Antibody Fv design against a DUF3253 domain-containing protein from Aureimonas

The starting design is an antibody Fv, modelled with its light chain against a helical stretch of the Aureimonas DUF3253 domain-containing protein and its heavy chain against a neighbouring loop.

Target sequence: MSKDIRDRIISMVEERAERPVDPAEIARSLVGSDEKQWRLLMTPIRREAIKLAEKGRVVLLRKGRQIDPADLRGVYRISSAAAAGAGKSASVLPVNQ

Starting design: VH: DVQLQESGPSLVKPSQTLSLTCSVTGDSITNGIWSWIRKFPGNRLEYMGYVDSDGGAEYNPSLKSRISITRDTSKNQYYLDLNSVTTEDTATYYCANRSLKYWGQGTLVTVSA VL: DIVLTQSPATLSVTPGNSVSLSCRASQSVDEFLHWYQQKSHESPRLLIKAADVLQSGIPSRFSGSGSGTDFTLSINSVETEDFGMYFCQQSLTDIYTFGGGTKLEIK

Predicted structure:
């Protein structure tokens, strides 16, 4: 299951080019549209997304902004590290003036 | 880059409240989650808790009845209050971001009569 | 609580030799295990994130490995500036825990 989730995260963010992926989209792609079933995957997906972000394979977004995986709380989206083009912007988060 | 600096008293009497301030520069504290950690004599590290980007806090259960972590976004500071201290609370206190990448320099607080 | 047990407690080494430091978790922490160095009178310095991700500015002689419950920090060809304390820390749980540390000292 963990490998399946991890592989699906990677494939979906790569297919989307620069458009972020909602975790619920990943859950539905794995088990279908029944909410009782795909909601069970939201925690495992979050765990795998954090691991991938820690390893630099994806970036995590909250309100359109790249965040440190350690700061992840609440609603988020996932994007490819290459498409983000931002490098390390989350680790140095002030908004530059 | 983000910089953190602890400030507060270095000596506190037993039964009093230990109060420390962390001043954050290089980022708004509303953009992250901010931690307190302490190191006891003998090199044992303890994660005390954090305040999140919305001002909510979570605490180490070992401290839950005695600890408060709060913030003042207008001063870009967050705070540690530890009530009813004993000599066992003598430690070096650190502020740090949630990922523990950026740390303050640490401040030694001694609890003694 | 997830207990992290570091061994050995003290490791004496001649500069130029290689060492391995162990961290064992009481239950699986997956890959959410991080390594820090702390020299006297300094704050902890993050060396390795997520078991094996070397942090920017950390010399390549440092490396990490492991997952689950058993983790290793390796230092190839120890240099004199490497002496100090080394801690592991898990981030699987909301309230983090640290290992008891390994002191690396000159032989």
């Amino acid at each position: 299951m963990s490998k399946d989730i991890r592989d699906r995260i990677i494939s979906m963010v790569e297919e989307r080019a620069e458009r972020p992926v909602d975790p619920a989209e990943i859950a539905r792609s794995l088990v279908g549209s029944d909410e009782k079933q795909w909601r069970l995957l939201m925690t495992p997906i979050r765990r795998e997304a954090i691991k991938l972000a820690e390893k630099g394979r994806v970036v995590l977004l909250r309100k359109g902004r790249q965040i440190d995986p350690a700061d992840l709380r609440g609603v988020y989206r996932i994007s490819s590290a290459a498409a983000a083009g931002a490098g390390k912007s989350a680790s140095v988060l002030p908004v530059n003036q | 880059d983000v910089q953190l600096q602890e400030s507060g008293p270095s000596l506190v009497k037993p039964s009093q409240t230990l109060s420390l301030t962390c001043s954050v520069t290089g980022d708004s504290i509303t953009n992250g989650i901010w931690s307190w950690i302490r190191k006891f004599p003998g090199n044992r590290l303890e994660y005390m808790g954090y305040v999140d980007s919305d001002g909510g806090a979570e605490y180490n259960p070992s401290l839950k009845s005695r600890i408060s972590i709060t913030r003042d976004t207008s001063k870009n500071q967050y705070y540690l209050d530890l009530n009813s201290v004993t000599t066992e609370d003598t430690a070096t206190y650190y502020c740090a971001n949630r990922s523990l990448k950026y740390w303050g320099q640490g401040t030694l607080v001694t609890v003694s009569a | 609580d997830i207990v992290l047990t570091q061994s050995p407690a003290t490791l004496s080494v001649t500069p130029g030799n290689s060492v391995s430091l162990s961290c064992r978790a009481s239950q699986s922490v997956d890959e959410f295990l991080h390594w820090y160095q702390q020299k006297s009178h300094e704050s902890p310095r993050l060396l390795i994130k997520a078991a094996d991700v070397l942090q920017s500015g950390i010399p390549s002689r440092f490396s990490g490995s492991g997952s689950g419950t058993d983790f290793t920090l390796s230092i190839n060809s120890v240099e004199t500036e490497d002496f100090g304390m080394y801690f592991c820390q898990q981030s699987l749980t909301d309230i983090y825990t640290f290992g008891g540390g390994t002191k690396l000292e000159i032989k």

Residues are numbered sequentially along each chain, without a standard antibody scheme, and binder residues are marked heavy or light. On the target's helix, light F32 rests against R47, I50 and K51. Around it, salt bridges join light D30 to target K51, light E31 and light D52 to target K55, and light K49 to target E54. Target K55 also meets light V53 and makes a backbone hydrogen bond with light A50, while light D30 sits near the like charge of target E48. On the loop, heavy I33 lies against target D71 and R73, heavy Y50 hydrogen-bonds to target R73, and heavy R98 contacts target A70.

All structures and binding effects here come from computation and would have to be confirmed by experiment.

1. Light V53->R, in CDR-L2, is predicted to bind far worse than the starting design. The valine sits against target K55, and with arginine in its place the complex can no longer be modelled reliably. A likely reason is that a long, positive side chain fits poorly beside a lysine, which it would both crowd and repel.

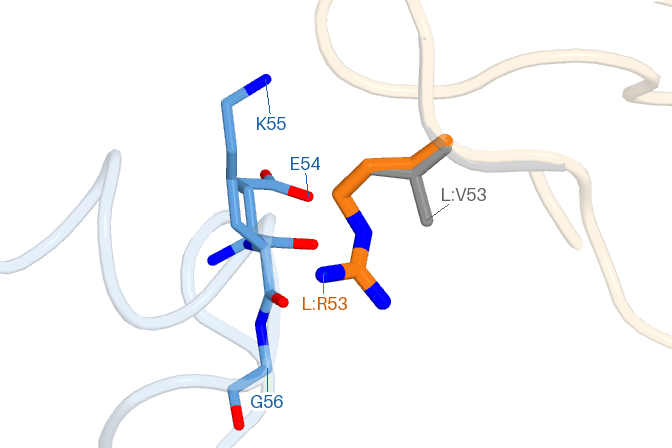
Light V53->R is laid onto the earlier design's pose near target E54, K55 and G56, with the old side chain in gray, the new one in orange and the target's residues in blue. These views use one predicted model apiece and draw its polar contacts as dashes; the text counts only contacts that most of the models share.

2. Light E31->D, in CDR-L1, has a strongly negative predicted effect. The glutamate lies along target K51 and forms a salt bridge with target K55, whereas the aspartate candidate has no dependable placement on the target. Aspartate keeps the charge but is one methylene shorter, which suggests that this position needs reach as well as an acidic group.

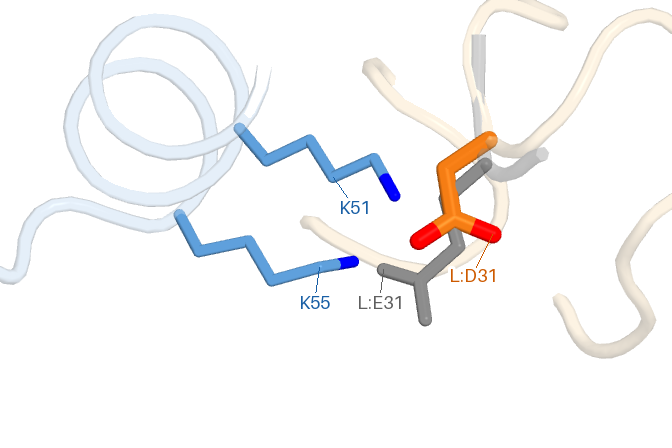
Light E31->D is shown with target K51 and K55.

3. With light V53->W, the Fv is expected to be a much weaker binder. How this candidate docks is uncertain, so nothing can be said about what replaces the valine's contact with target K55. Tryptophan is uncharged yet fares poorly just as arginine does, so limited room is the simplest inference that covers both.

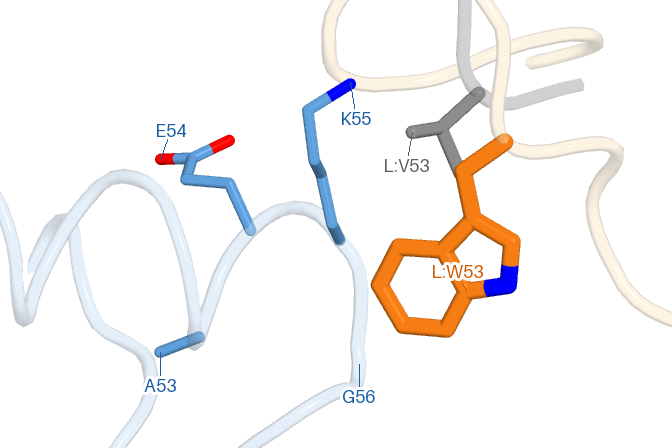
Light V53->W is shown beside target A53, E54, K55 and G56.

4. Heavy D52->M and light F32->V, made together, underperform in silico by a wide margin. Heavy D52, in CDR-H2, has no persistent target contact at this stage, while the ring of light F32, in CDR-L1, covers target R47, I50 and K51. The candidate gives no trustworthy binding geometry. Valine may be too small to span that patch, but the loss cannot be assigned to either change alone.

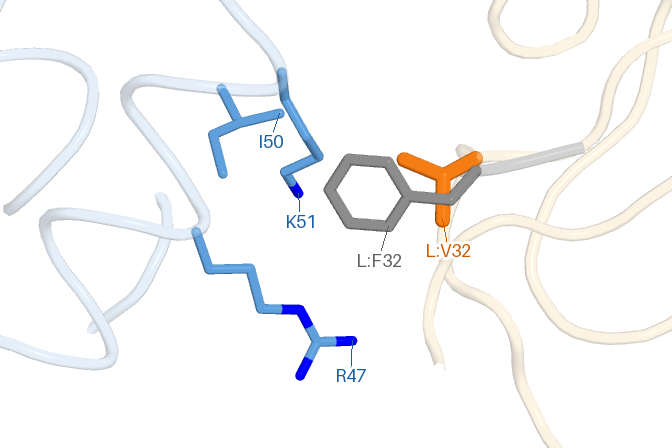
Light F32->V is overlaid on the earlier design's pose, with target R47, I50 and K51.

5. The pair heavy G26->D and light K49->L is predicted to be strongly deleterious. Heavy G26, in CDR-H1, makes no lasting contact with the target, whereas the framework residue light K49 pairs with target E54. Leucine cannot form that salt bridge, and the candidate's position on the target is unresolved. The missing charge is a plausible cause, although replacing a glycine could also disturb the heavy-chain loop.

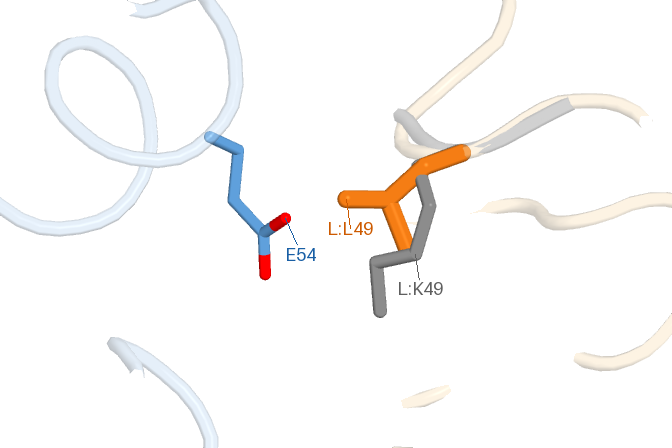
Light K49->L is placed on the earlier design's pose next to target E54.

6. Heavy N31->S, in CDR-H1, is predicted to be neutral. The asparagine only grazes target R65, D71 and L93, and the serine keeps just a faint contact with target D71. Exchanging small polar residues at the rim of the interface seems to matter little, and the change is not kept.

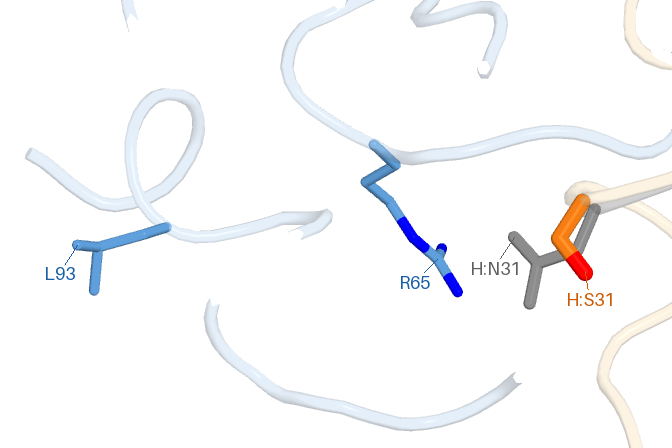
Heavy N31->S is shown with target R65 and L93.

7. Heavy K101->T, in CDR-H3, is expected to bind about as well as the starting design. Neither lysine nor threonine engages the target consistently. Elsewhere light F32 picks up a contact with target E54, with no evident benefit. The starting design remains the best design so far.

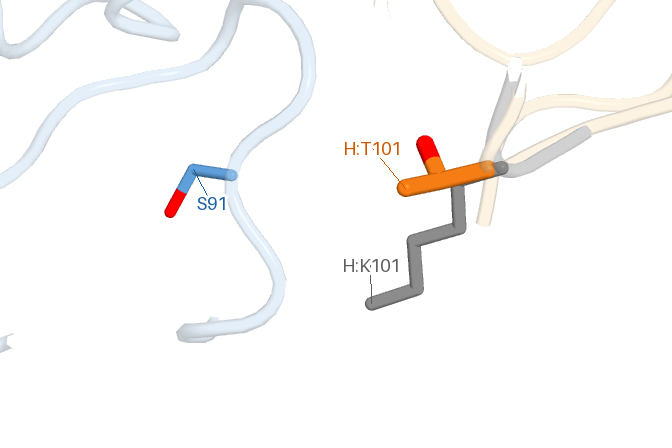
Heavy K101->T is shown with target S91.

8. Heavy I33->F, in CDR-H1, is predicted to bind better. Both side chains lie against target D71 and R73, so the partners alone do not explain the gain. A broad, flat ring may cover this part of the loop more fully than a branched chain, and aromatic rings generally pair well with the guanidinium group of arginine. Heavy F33 is carried forward.

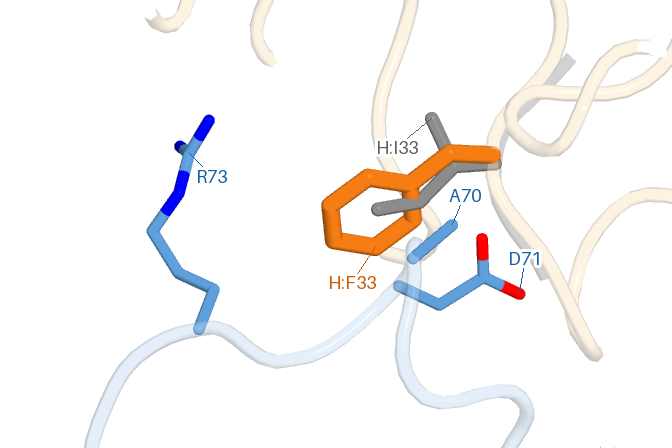
Heavy I33->F is shown against target A70, D71 and R73.

9. Light F32->Y greatly underperforms the best design so far in silico. The phenylalanine contacts target R47, I50 and K51, but the tyrosine candidate cannot be placed with any certainty. The only addition is a hydroxyl, which may lack room or a hydrogen-bond partner against the isoleucine and the aliphatic stems of the basic residues. Light F32 stays.

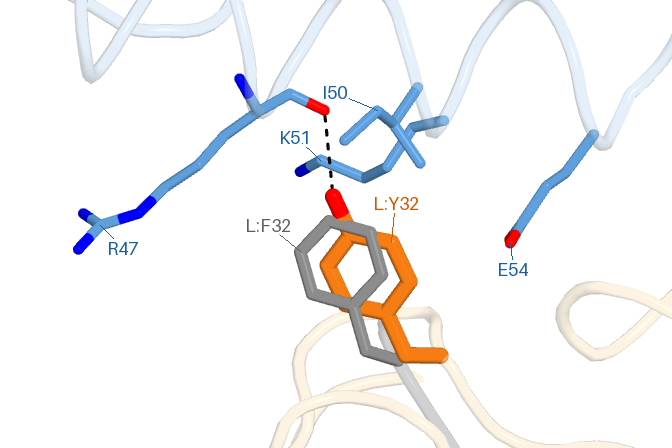
Light F32->Y is shown among target R47, I50, K51 and E54.

10. For heavy F33->T, the predicted effect is strongly negative. The ring's packing against target D71 and R73 gives way to hydrogen bonding with D71, partly through backbone. Across the interface, light D30 gains a salt bridge to target R47 and light K49 loses its bridge to target E54. The new polar contacts apparently do not make up for the aromatic surface.

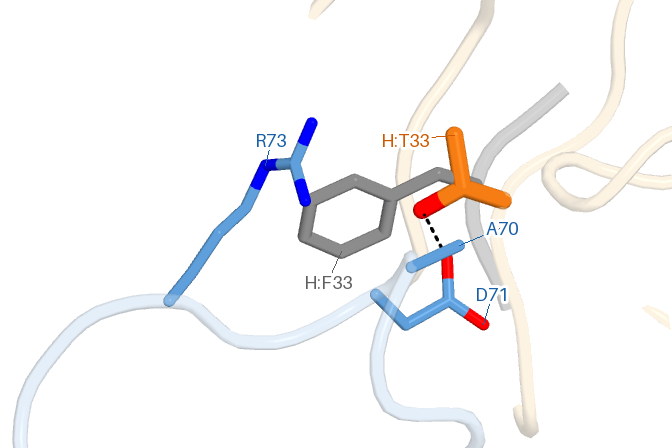
Heavy F33->T is shown with target A70, D71 and R73.

11. Heavy Y50->W together with heavy K101->R is expected to give a stronger binder. In CDR-H2, the tyrosine both touches and hydrogen-bonds to target R73; the tryptophan keeps only the packing, and heavy E58 gains a salt bridge to that arginine. In CDR-H3, heavy R101 reaches target N96 and Q97, where the lysine had no stable partner. The benefit could come from a better enclosure of target R73, from the new contacts at the target's C-terminal end, or from both. The pair is carried forward.

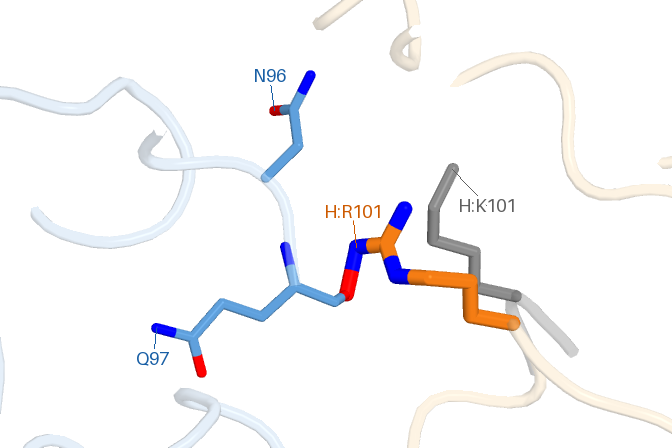
Heavy K101->R is shown with target N96 and Q97.

12. Heavy S53->D, in CDR-H2, is predicted to be beneficial. The serine merely brushes target R62, while the aspartate forms salt bridges with target R62 and K63. Neighbouring heavy D54 also gains a bridge to target K63, although light D30 loses its packing against target K51. A more acidic CDR-H2 appears to complement this basic part of the loop, and the candidate becomes the best design so far.

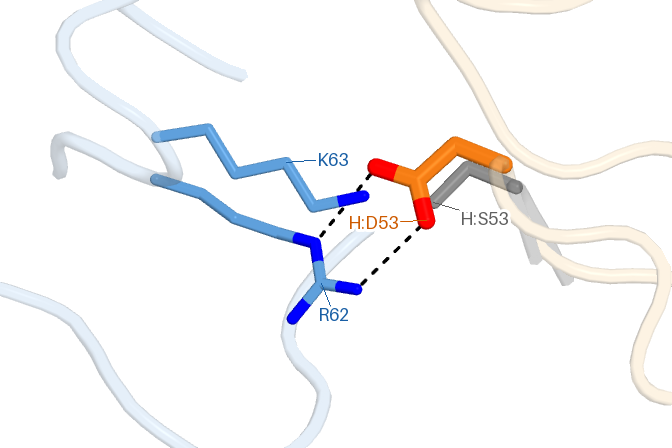
Heavy S53->D is shown beside target R62 and K63.

13. Heavy F33->N is predicted to bind far worse. By now the phenylalanine nestles against target R62, D71, L72 and R73. Asparagine engages only target D71, through packing and hydrogen bonds that include its backbone. Heavy E58 also loses its packing against target R73, while light V53 gains contact with target K55. As with threonine, a small polar side chain seems to fasten onto the aspartate and leave the rest of the patch uncovered.

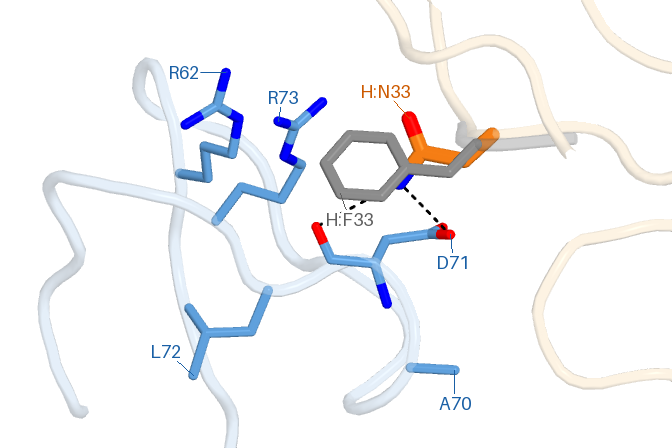
Heavy F33->N is shown with target R62, A70, D71, L72 and R73.

14. Light D52->T, in CDR-L2, is expected to make a much weaker binder. This aspartate forms a salt bridge with target K55 in the starting design but only skims it in the best design so far, and the threonine candidate yields no reliable model of the complex. So slight a contact does not explain so large a loss. Longer-range attraction to the lysine, or an effect on the shape of CDR-L2, is possible.

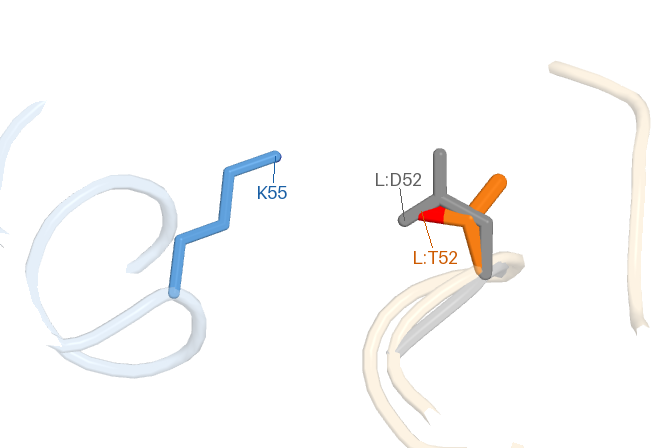
Light D52->T is superimposed on the earlier design's pose near target K55.

15. Combining heavy D52->R with light F32->D has a large negative predicted effect. Heavy D52 now lies against target R73 and forms a salt bridge with it, and light F32 still covers target R47, I50 and K51. The candidate's docking is too uncertain to give new contacts. One change would set a positive charge beside an arginine, and the other would put a small acid where a ring meets nonpolar surface, so either could be responsible.

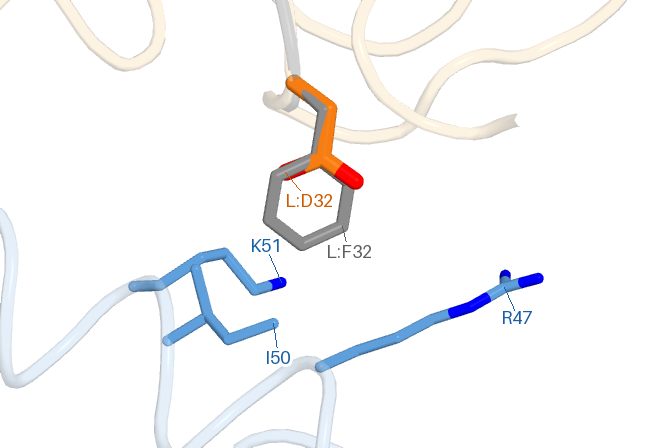
Light F32->D is laid onto the earlier design's pose with target R47, I50 and K51.

The best design overall is candidate 12, which carries heavy I33->F, Y50->W, S53->D and K101->R with an unchanged light chain. It is predicted to bind far better than the starting design, and its interface is modelled with confidence.

Final design: VH: DVQLQESGPSLVKPSQTLSLTCSVTGDSITNGFWSWIRKFPGNRLEYMGWVDDDGGAEYNPSLKSRISITRDTSKNQYYLDLNSVTTEDTATYYCANRSLRYWGQGTLVTVSA VL: DIVLTQSPATLSVTPGNSVSLSCRASQSVDEFLHWYQQKSHESPRLLIKAADVLQSGIPSRFSGSGSGTDFTLSINSVETEDFGMYFCQQSLTDIYTFGGGTKLEIK

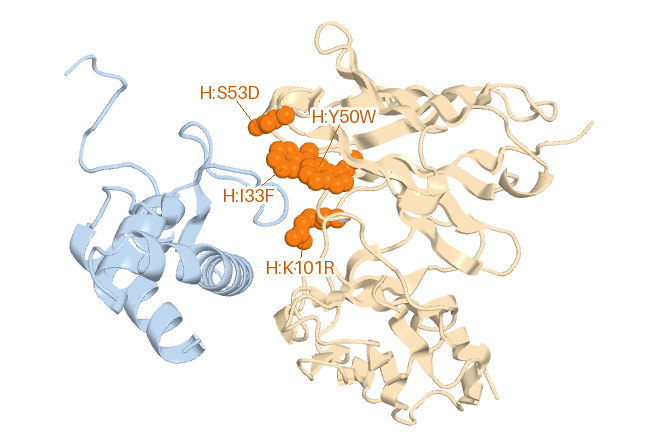
The whole final complex is shown with the target in pale blue, the binder in pale orange and the side chains that differ from the start as orange spheres.

On the target's loop, the predictions favor aromatic packing bordered by acids. Heavy F33 covers target R62, D71, L72 and R73, and heavy W50 also lies against target R73. Heavy D52 and E58 form salt bridges with that arginine, while heavy D53 and D54 pair with target R62 and K63. Further contacts run from heavy N31 to target R65, heavy R98 to target A70 and heavy S99 to target D68. Heavy W50 and R101 are supported only as a pair, and heavy R101 is not among the final interface contacts.

On the target's helix, the predictions favor phenylalanine at light 32, against target R47, I50 and K51, with complementary charges around it: light D30 for target K51, the full length of light E31 for target K55, and light K49 for target E54. They also favor keeping light D52 and the compact light V53, which ends up beside target E54 along with light A50.

The changes to avoid, by these predictions, are small polar residues at heavy 33, bulky ones at light 53, tyrosine at light 32, a shorter acid at light 31 and threonine at light 52. Removing the ring of light F32, the positive charge of light K49 or the acid of heavy D52 also looks unfavorable, though that evidence comes only from paired changes.